The target is a DUF1048 domain-containing protein from Weissella. The site is a mostly helical surface where leucines, valines and a phenylalanine lie among acidic side chains, and the binder is a nanobody.

Target sequence: MNLMNTFTKQLNEKKEYRAMVKRAEKLPADYFHAFKAIQSYAFTMGTIDWHLFDDVIDLLELGAAEQKPVKMIVGDDVAAFVDELIGEDRYDWQAKYRQRLNDYFKNR

Starting nanobody: DVQLQASGGGSVQAGGSLRLSCVASQNTSIFRMTGWYRQVPGSQRERVALIFGNNVAVAGSVEGRFTISRDNAKNSIYLQMNNLKPEDSAVYYCRAQRYEIYWGQGTQVTVSS

Here is the predicted structure of the unmutated complex.
Amino acid sequence: MNLMNTFTKQLNEKKEYRAMVKRAEKLPADYFHAFKAIQSYAFTMGTIDWHLFDDVIDLLELGAAEQKPVKMIVGDDVAAFVDELIGEDRYDWQAKYRQRLNDYFKNR
Amino acid sequence: DVQLQASGGGSVQAGGSLRLSCVASQNTSIFRMTGWYRQVPGSQRERVALIFGNNVAVAGSVEGRFTISRDNAKNSIYLQMNNLKPEDSAVYYCRAQRYEIYWGQGTQVTVSS
């Protein structure tokens, strides 16, 4: 295992995550509150791919630039909107937790 | 490794139509969200249209004129551009994402008055 490559990769992912958070913080207040609610929903559903949140920010920024109210962007069933954005990966969070456990033991 | 090849740009008179194509080296069903962006020299790249599942999101400046579609059988993402205006002139880039972001190389659209 190359420790320098692993360390560099972990640092780059932290930088990307912080950049995403800063990007979200630039949203107008109503849109930022919606982003946080969606983020909380996604984490509760066991989402391990935080890059989904870049997609959420893209959609909110597009709507905010056109001054669309948040409801017009995400609809009345926000959970359904997020589930469709996740697509085929929406699912059984139990299966994800099982996979995370198995992945932990792949270190040989 | 995923590569995106954009094509279909060109020169057209105002009011004309163009159809952009973006062909992926992998089946496009693996991507969560895909779309088209455009860039005018001296400006930041801007979102034009995004597609995910059964939903599309389109910039207001092109709403009603541009239509995005995805054909996973052909590993392709399309942008049908109708009633083109000079302000639509730009380099158009396709973008695909699942865990990593992939960009096409761009295709120039030039709309003359």
């Amino acid at each position: 295992m190359n420790l320098m490559n692993t360390f560099t990769k972990q640092l780059n992912e932290k930088k990307e995550y912080r950049a995403m958070v800063k990007r979200a913080e630039k949203l107008p207040a109503d849109y930022f509150h919606a982003f946080k609610a969606i983020q909380s929903y996604a984490f509760t559903m066991g989402t391990i791919d935080w890059h989904l949140f870049d997609d959420v920010i893209d959609l909110l920024e597009l709507g905010a630039a056109e001054q669309k109210p948040v409801k017009m962007i995400v609809g009345d069933d926000v959970a359904a909107f997020v589930d469709e954005l996740i697509g085929e990966d929406r699912y059984d969070w139990q299966a994800k937790y099982r996979q995370r456990l198995n992945d932990y033991f792949k270190n040989r | 490794d995923v590569q995106l090849q954009a094509s279909g740009g060109g020169s057209v008179q105002a009011g004309g139509s163009l159809r952009l194509s973006c062909v992926a080296s992998q089946n496009t069903s693996i991507f969560r969200m895909t779309g088209w962006y455009r860039q005018v020299p001296g400006s930041q790249r801007e979102r034009v249209a995004l597609i995910f599942g059964n939903n599309v999101a389109v910039a207001g400046s092109v709403e009603g004129r541009f239509t995005i579609s995805r054909d996973n059988a052909k590993n392709s993402i399309y942008l049908q551009m109708n009633n083109l205006k000079p302000e639509d002139s730009a380099v158009y880039y396709c973008r695909a994402q699942r865990y990593e972001i992939y960009w096409g190389q761009g295709t120039q659209v030039t709309v003359s008055s």

Every structure and binding outcome here comes from prediction, and nothing has been measured. Numbering runs sequentially along each chain, without an antibody scheme. Substitutions are always in the nanobody, and each mutant is compared with the parent, the best design so far.

Arginine in place of Gly53 in CDR2, with tyrosine in place of Arg98 in CDR3, is predicted to bind more weakly. In the parent, Gly53 grazes the target's Glu84 and Arg98 forms a salt bridge with its Asp89. Tyrosine cannot keep that charge pair, but the mutant has no reliable pose in which to check the cause.

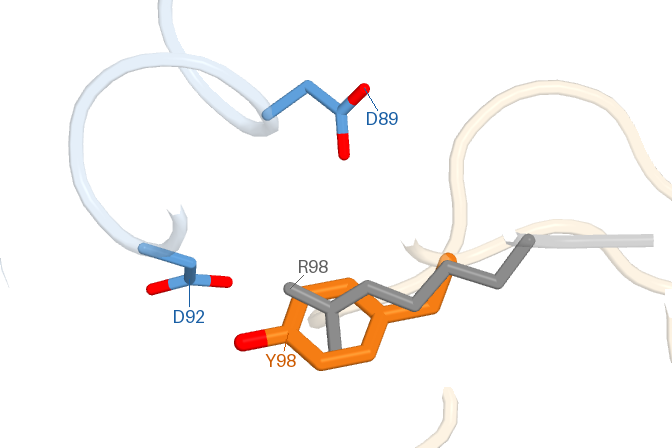
Tyrosine in place of Arg98 near target Asp89 and Asp92, with the old side chain gray, the new one orange and target residues blue. The close-ups each come from a single predicted structure, whose polar contacts are dashed; a bond that most other predictions lack is treated as absent in the text.

Proline in place of Ala57 in CDR2 and serine in place of Arg95 in CDR3 give a predicted loss. Ala57 lies lightly against target Leu59 and Leu62, and Arg95 near target Asp55 and Asp58. Constraining the backbone or removing a positive charge beside acids could each matter, though the mutant's placement is too uncertain to say.

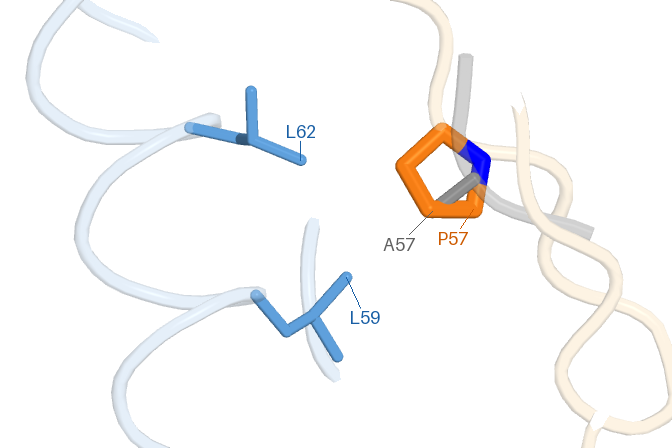
Proline in place of Ala57, with target Leu59 and Leu62.

In CDR1, phenylalanine in place of Arg32 and lysine in place of Met33 are predicted to destabilize the complex. Arg32 pairs with target Asp49 and Asp55 while resting on target Leu52 and Leu85, and Met33 meets target Asp55 and Leu59. No dependable pose emerges, but phenylalanine cannot supply the charged half of arginine's role.

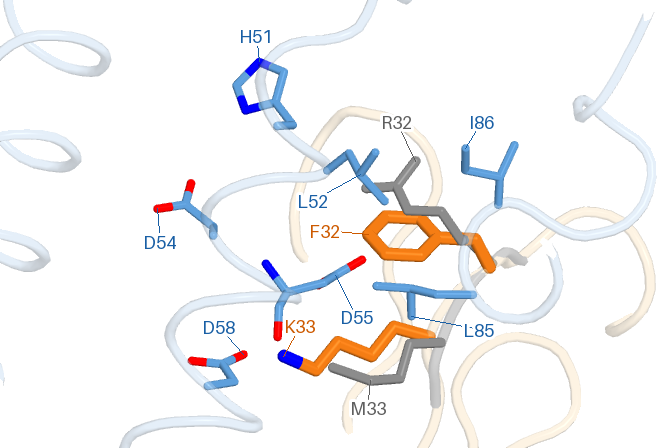
Phenylalanine in place of Arg32 and lysine in place of Met33, overlaid on the parent's pose near target Leu52, Asp55 and Leu85.

Valine in place of Ala57 with threonine in place of Val58, both in CDR2, is predicted to bind more weakly. The original residues only brush the target, around Leu59, Leu62 and Lys68. The mutant cannot be placed with confidence, so the reason stays open.

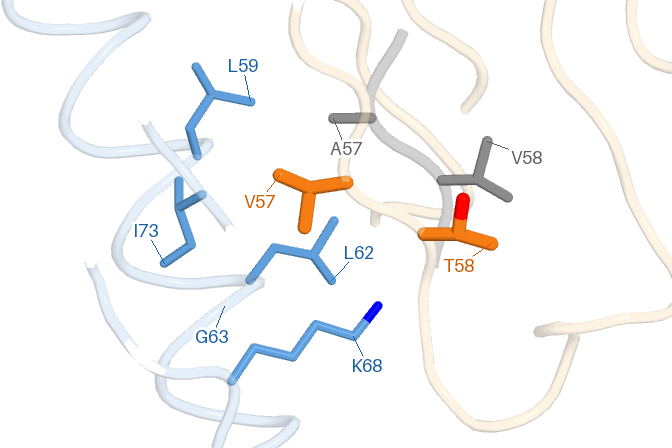
Valine in place of Ala57 and threonine in place of Val58, near target Leu59, Leu62 and Lys68.

Leucine in place of Phe52 and lysine in place of Asn54, both in CDR2, bring a predicted gain. Leucine keeps the ring's contacts with target Leu59, Phe81 and Leu85 and adds Asp55 and Val56, while position 54 stays at the fringe of target Glu84. The pose shifts: the nanobody's Leu50 reaches target Leu62 and its Asn55 hydrogen-bonds to the backbone of target Val74, though its Met33 and Arg47 lose some packing. A smaller hydrophobic side chain may seat the loop better, but lysine's share is unknown. This mutant becomes the parent.

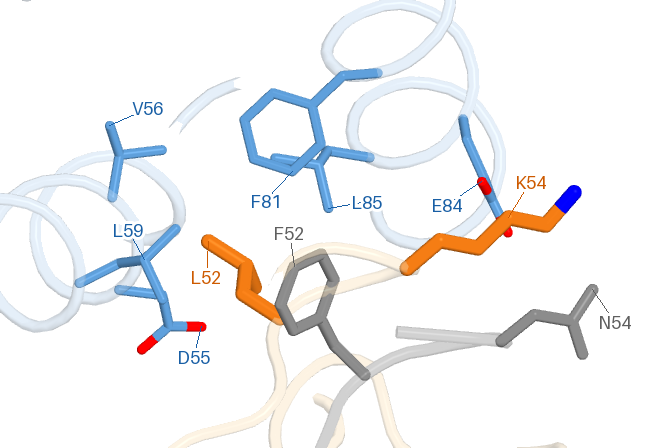
Leucine in place of Phe52 and lysine in place of Asn54, with target Val56, Leu59, Phe81, Glu84 and Leu85.

Phenylalanine in place of Leu50 and tryptophan in place of Asn55, again in CDR2, cause a large predicted loss. Leu50 sits against target Asp58, Leu59 and Leu62, and Asn55 against target Ile73, Val74 and Phe81, where it makes its backbone hydrogen bond. Bulky rings may crowd these positions, although no reliable pose is available to show it.

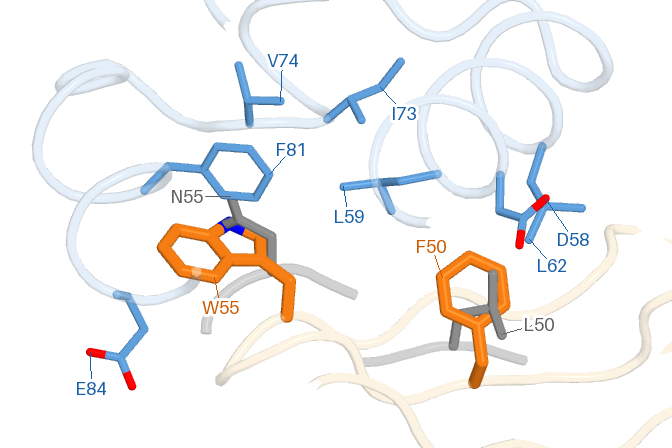
Phenylalanine in place of Leu50 and tryptophan in place of Asn55, near target Leu59, Leu62, Val74 and Phe81.

Arginine in place of Leu52, with histidine in place of Tyr99 in CDR3, is predicted to destabilize the complex. In a shifted pose, arginine makes salt bridges with target Asp55 and Asp89 but leaves Val56, Leu59 and Phe81. The nanobody also loses Asn55's hydrogen bond and Arg32's leucine contacts, and histidine drops the tyrosine's faint touch on the target. The new charge pairs apparently do not repay the hydrophobic packing given up.

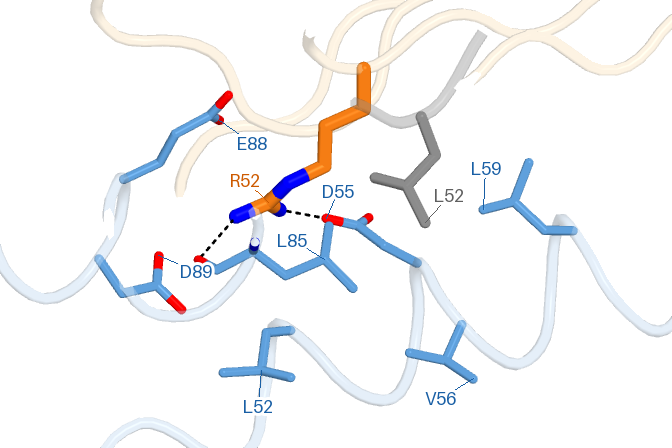
Arginine in place of Leu52, with target Asp55, Val56, Leu59, Leu85 and Asp89.

With proline in place of Gly53 and isoleucine in place of Tyr99, the nanobody is predicted to bind more weakly. It docks differently: position 53 moves from target Leu85 toward Asp55 and Asp58, and position 99 from the edge of target Asp49 onto Leu62, Gly63, Glu66 and Lys68. Isoleucine's contacts therefore belong to another arrangement and do not add to the parent's interface.

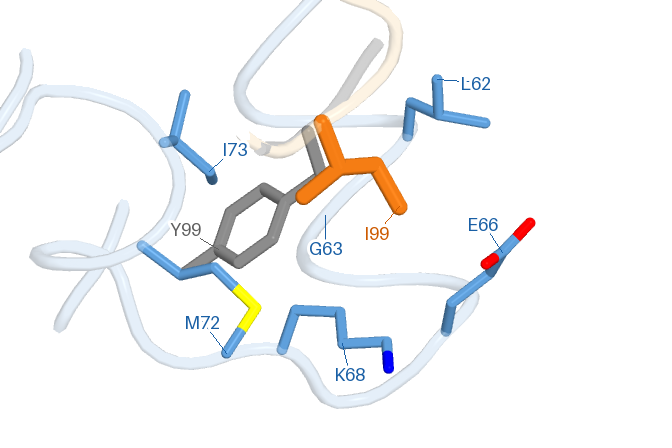
Isoleucine in place of Tyr99 near target Leu62, Glu66 and Lys68, with the parent overlaid on the new pose.

Tyrosine in place of Val58 and glycine in place of Tyr99 are predicted to stabilize the complex. The contacts do not explain why. Position 58 still just skims target Leu62 and Glu66, glycine only approaches target His51, and the nanobody's Arg32 and Arg98 lose salt bridges to target Asp89 and Asp92, respectively. Both substitutions carry forward into the new parent.

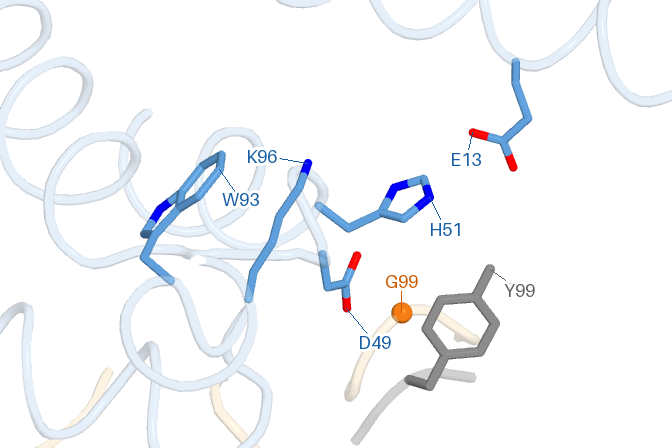
Glycine in place of Tyr99, with target Asp49, His51 and Trp93.

Isoleucine in place of Ala57 and tyrosine in place of Gly99 give a large predicted loss. Isoleucine adds target Ile73 to alanine's contacts with Leu59 and Leu62, while the restored tyrosine hardly engages target Asp49 and His51. The added contacts leave the loss unexplained, though position 57 may have little room to spare.

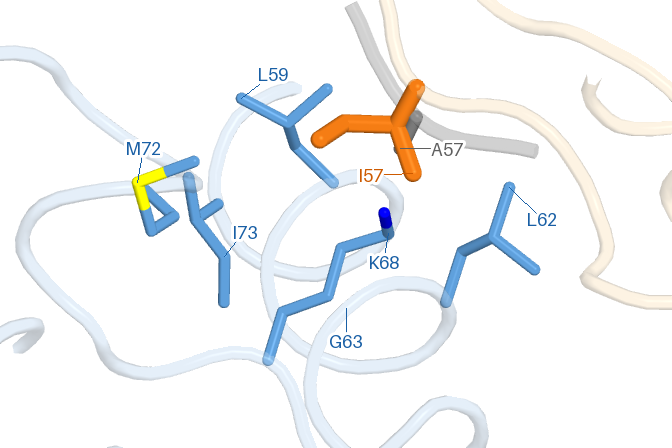
Isoleucine in place of Ala57, with target Leu59, Leu62 and Ile73.

Leucine in place of Gly53 with threonine in place of Asn55 is predicted to bind more weakly. Leucine presses on target Glu84 and Leu85, which glycine only grazed. Threonine meets target Leu59 but abandons Ile73, Phe81 and the hydrogen bond to Val74. The nanobody's Leu50, Leu52 and Ala57 each lose packing too, suggesting that CDR2 sits less snugly.

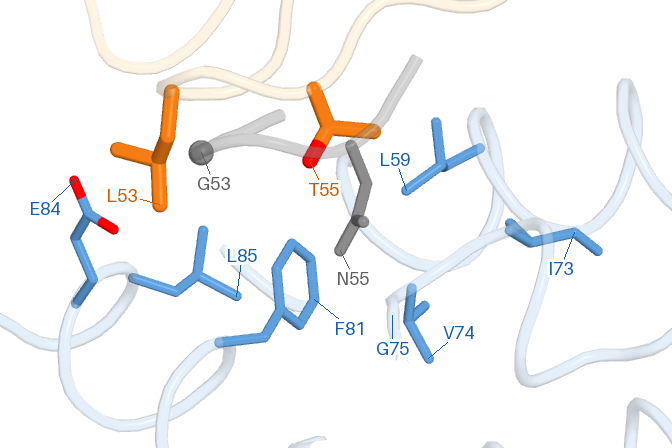
Leucine in place of Gly53 and threonine in place of Asn55, near target Leu59, Val74, Glu84 and Leu85.

Glycine in place of Arg32 and leucine in place of Gly53 are predicted to destabilize the complex greatly. Leucine spreads over target Phe81, Glu84, Leu85 and Glu88, but glycine forfeits arginine's salt bridge to target Asp49 and its packing against target Leu52 and Leu85. The preceding mutant shares this leucine and fares less poorly, which points toward the missing arginine without isolating it.

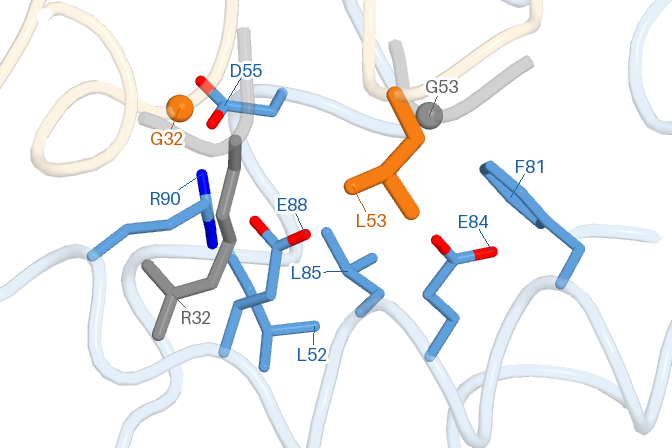
Glycine in place of Arg32 and leucine in place of Gly53, near target Leu52, Phe81, Glu84 and Leu85.

Phenylalanine in place of Arg32, with lysine in place of Gly99, is predicted to bind much more weakly. The ring keeps target Leu85 but loses target Leu52 and the Asp49 salt bridge. Lysine makes only glancing contact with target Asp49 and Asp89, so its charge seems no replacement for arginine's.

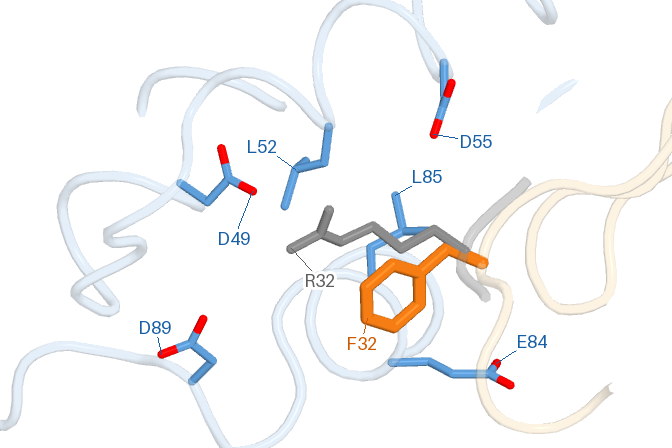
Phenylalanine in place of Arg32, with target Asp49, Leu52 and Leu85.

Histidine in place of Tyr58 and leucine in place of Arg98 produce a predicted loss. A backbone hydrogen bond to target Glu66 appears at position 58 as the one from the nanobody's Gly60 disappears, and neither residue at 98 holds a lasting contact. This exchange offers little explanation, though the lost positive charge could matter near an acidic surface.

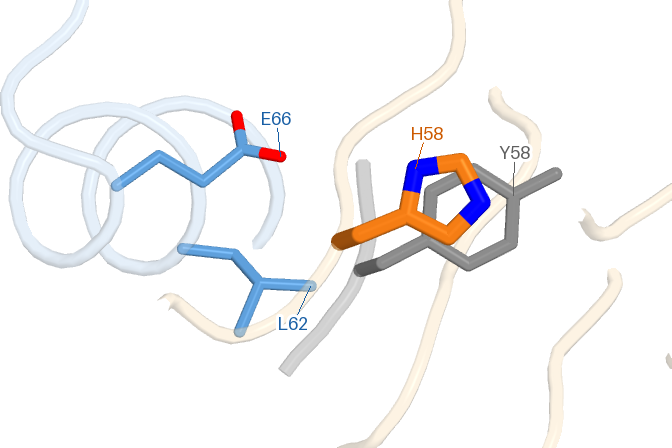
Histidine in place of Tyr58, with target Leu62 and Glu66.

In CDR2, proline in place of Leu52 and glutamate in place of Val56 bring a large predicted loss. Proline retains target Leu59 and Phe81 but misses Asp55, Val56 and Leu85, and glutamate gives up valine's slight contact with target Leu59. Thinner hydrophobic coverage and an added negative charge are both plausible causes, despite a new salt bridge from the nanobody's Arg95 to target Asp55.

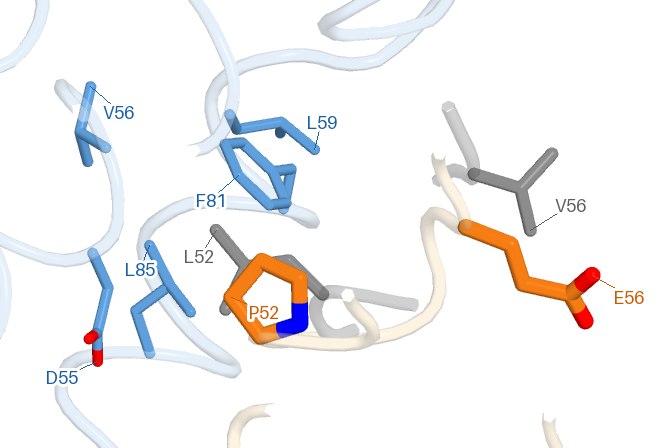
Proline in place of Leu52 and glutamate in place of Val56, near target Val56, Leu59, Phe81 and Leu85.

Asparagine in place of Phe31 and glycine in place of Met33, both in CDR1, leave predicted binding about the same. Position 31 goes from no persistent contact to brushing target Leu85, and glycine trades methionine's packing against target Asp55 for a backbone hydrogen bond. Neither original side chain appears essential, and the parent is kept.

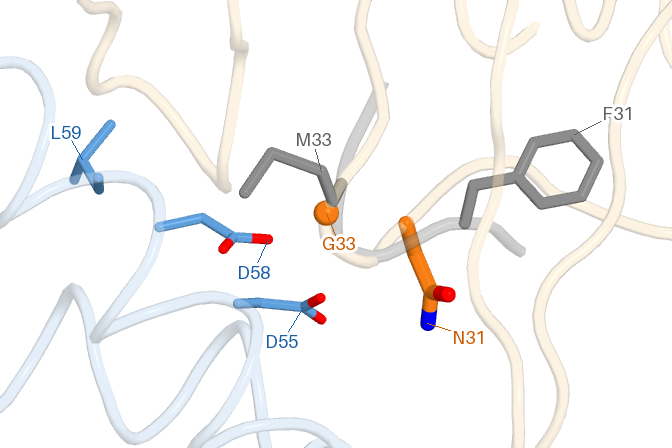
Asparagine in place of Phe31 and glycine in place of Met33, near target Asp55, Asp58 and Leu59.

Arginine in place of Leu52 with glutamine in place of Ala57 is predicted to bind far more weakly. Glutamine extends alanine's reach to target Ile73 and hydrogen-bonds to target Lys68 and the Met72 backbone. Arginine, however, keeps only target Leu85 of leucine's partners, again suggesting that polar gains cannot offset an uncovered hydrophobic patch.

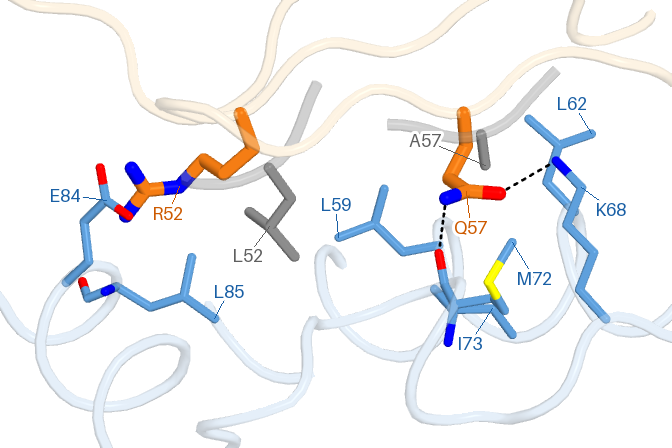
Arginine in place of Leu52 and glutamine in place of Ala57, near target Leu59, Lys68, Met72 and Leu85.

Serine in place of Lys54 and threonine in place of Ala59, both in CDR2, make no appreciable predicted difference, so the parent stays. Position 54 remains marginal to target Glu84, and position 59 to target Leu62 and Glu66. Lysine's apparent dispensability hints that leucine drove the earlier gain they shared.

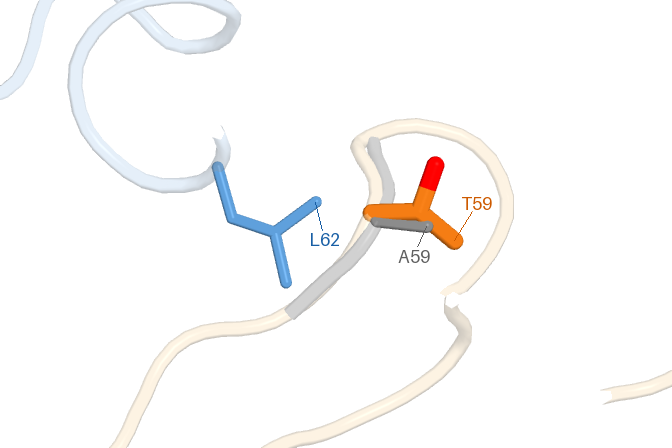
Threonine in place of Ala59, with target Leu62.

Tyrosine in place of Arg32 and isoleucine in place of Leu52 are predicted to destabilize the complex substantially. Tyrosine keeps target Leu85 but loses the Asp49 salt bridge and target Leu52. Isoleucine preserves most of leucine's contacts but misses target Val56, and the nanobody's Leu50 comes off target Leu59. Lost charge, altered branching or both could be responsible.

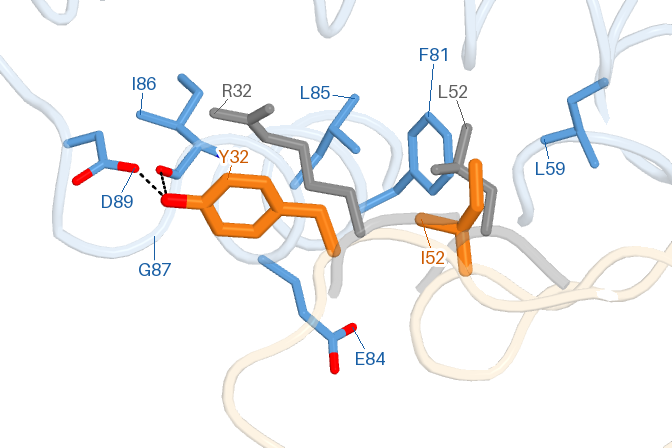
Tyrosine in place of Arg32 and isoleucine in place of Leu52, near target Leu59, Phe81 and Leu85.

The best design carries leucine in place of Phe52, lysine in place of Asn54, tyrosine in place of Val58 and glycine in place of Tyr99. It is predicted to bind far more tightly than the starting nanobody, with moderate confidence in the modelled interface.

Final nanobody: DVQLQASGGGSVQAGGSLRLSCVASQNTSIFRMTGWYRQVPGSQRERVALILGKNVAYAGSVEGRFTISRDNAKNSIYLQMNNLKPEDSAVYYCRAQRGEIYWGQGTQVTVSS

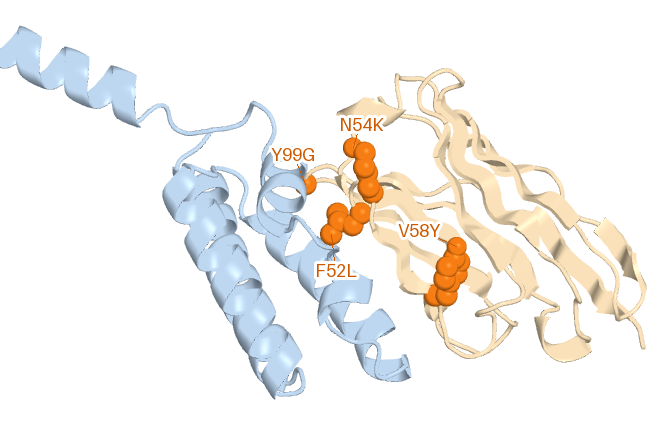
The final complex, with the target pale blue, the nanobody pale orange and side chains that differ from the start as orange spheres.

The predictions favor a compact hydrophobic CDR2 surrounded by polar contacts, though paired substitutions make each position's role an inference. The nanobody's Leu52 covers target Val56, Leu59, Phe81 and Leu85, its Leu50 and small Ala57 meet target Leu59 and Leu62, and its Asn55 bonds to the target's Val74 backbone. Arg32 suits its position by combining a long nonpolar stem for the target's leucines with a charge for Asp49. Other nanobody contacts, never varied here, join Arg47 to target Asp58 and Glu61, Gly60 to Glu66, Glu63 to Lys68, and Gln97 to Asp55.

Nanobody positions 31, 33, 54 and 59 look tolerant of the substitutions tried, and the preference for Tyr58 with Gly99 remains unexplained. The predictions argue against removing Arg32, placing arginine or proline at 52, putting bulky rings at 50 and 55, or enlarging Gly53 or Ala57. Above all, they disfavor gaining contacts at the rim at the expense of the hydrophobic center.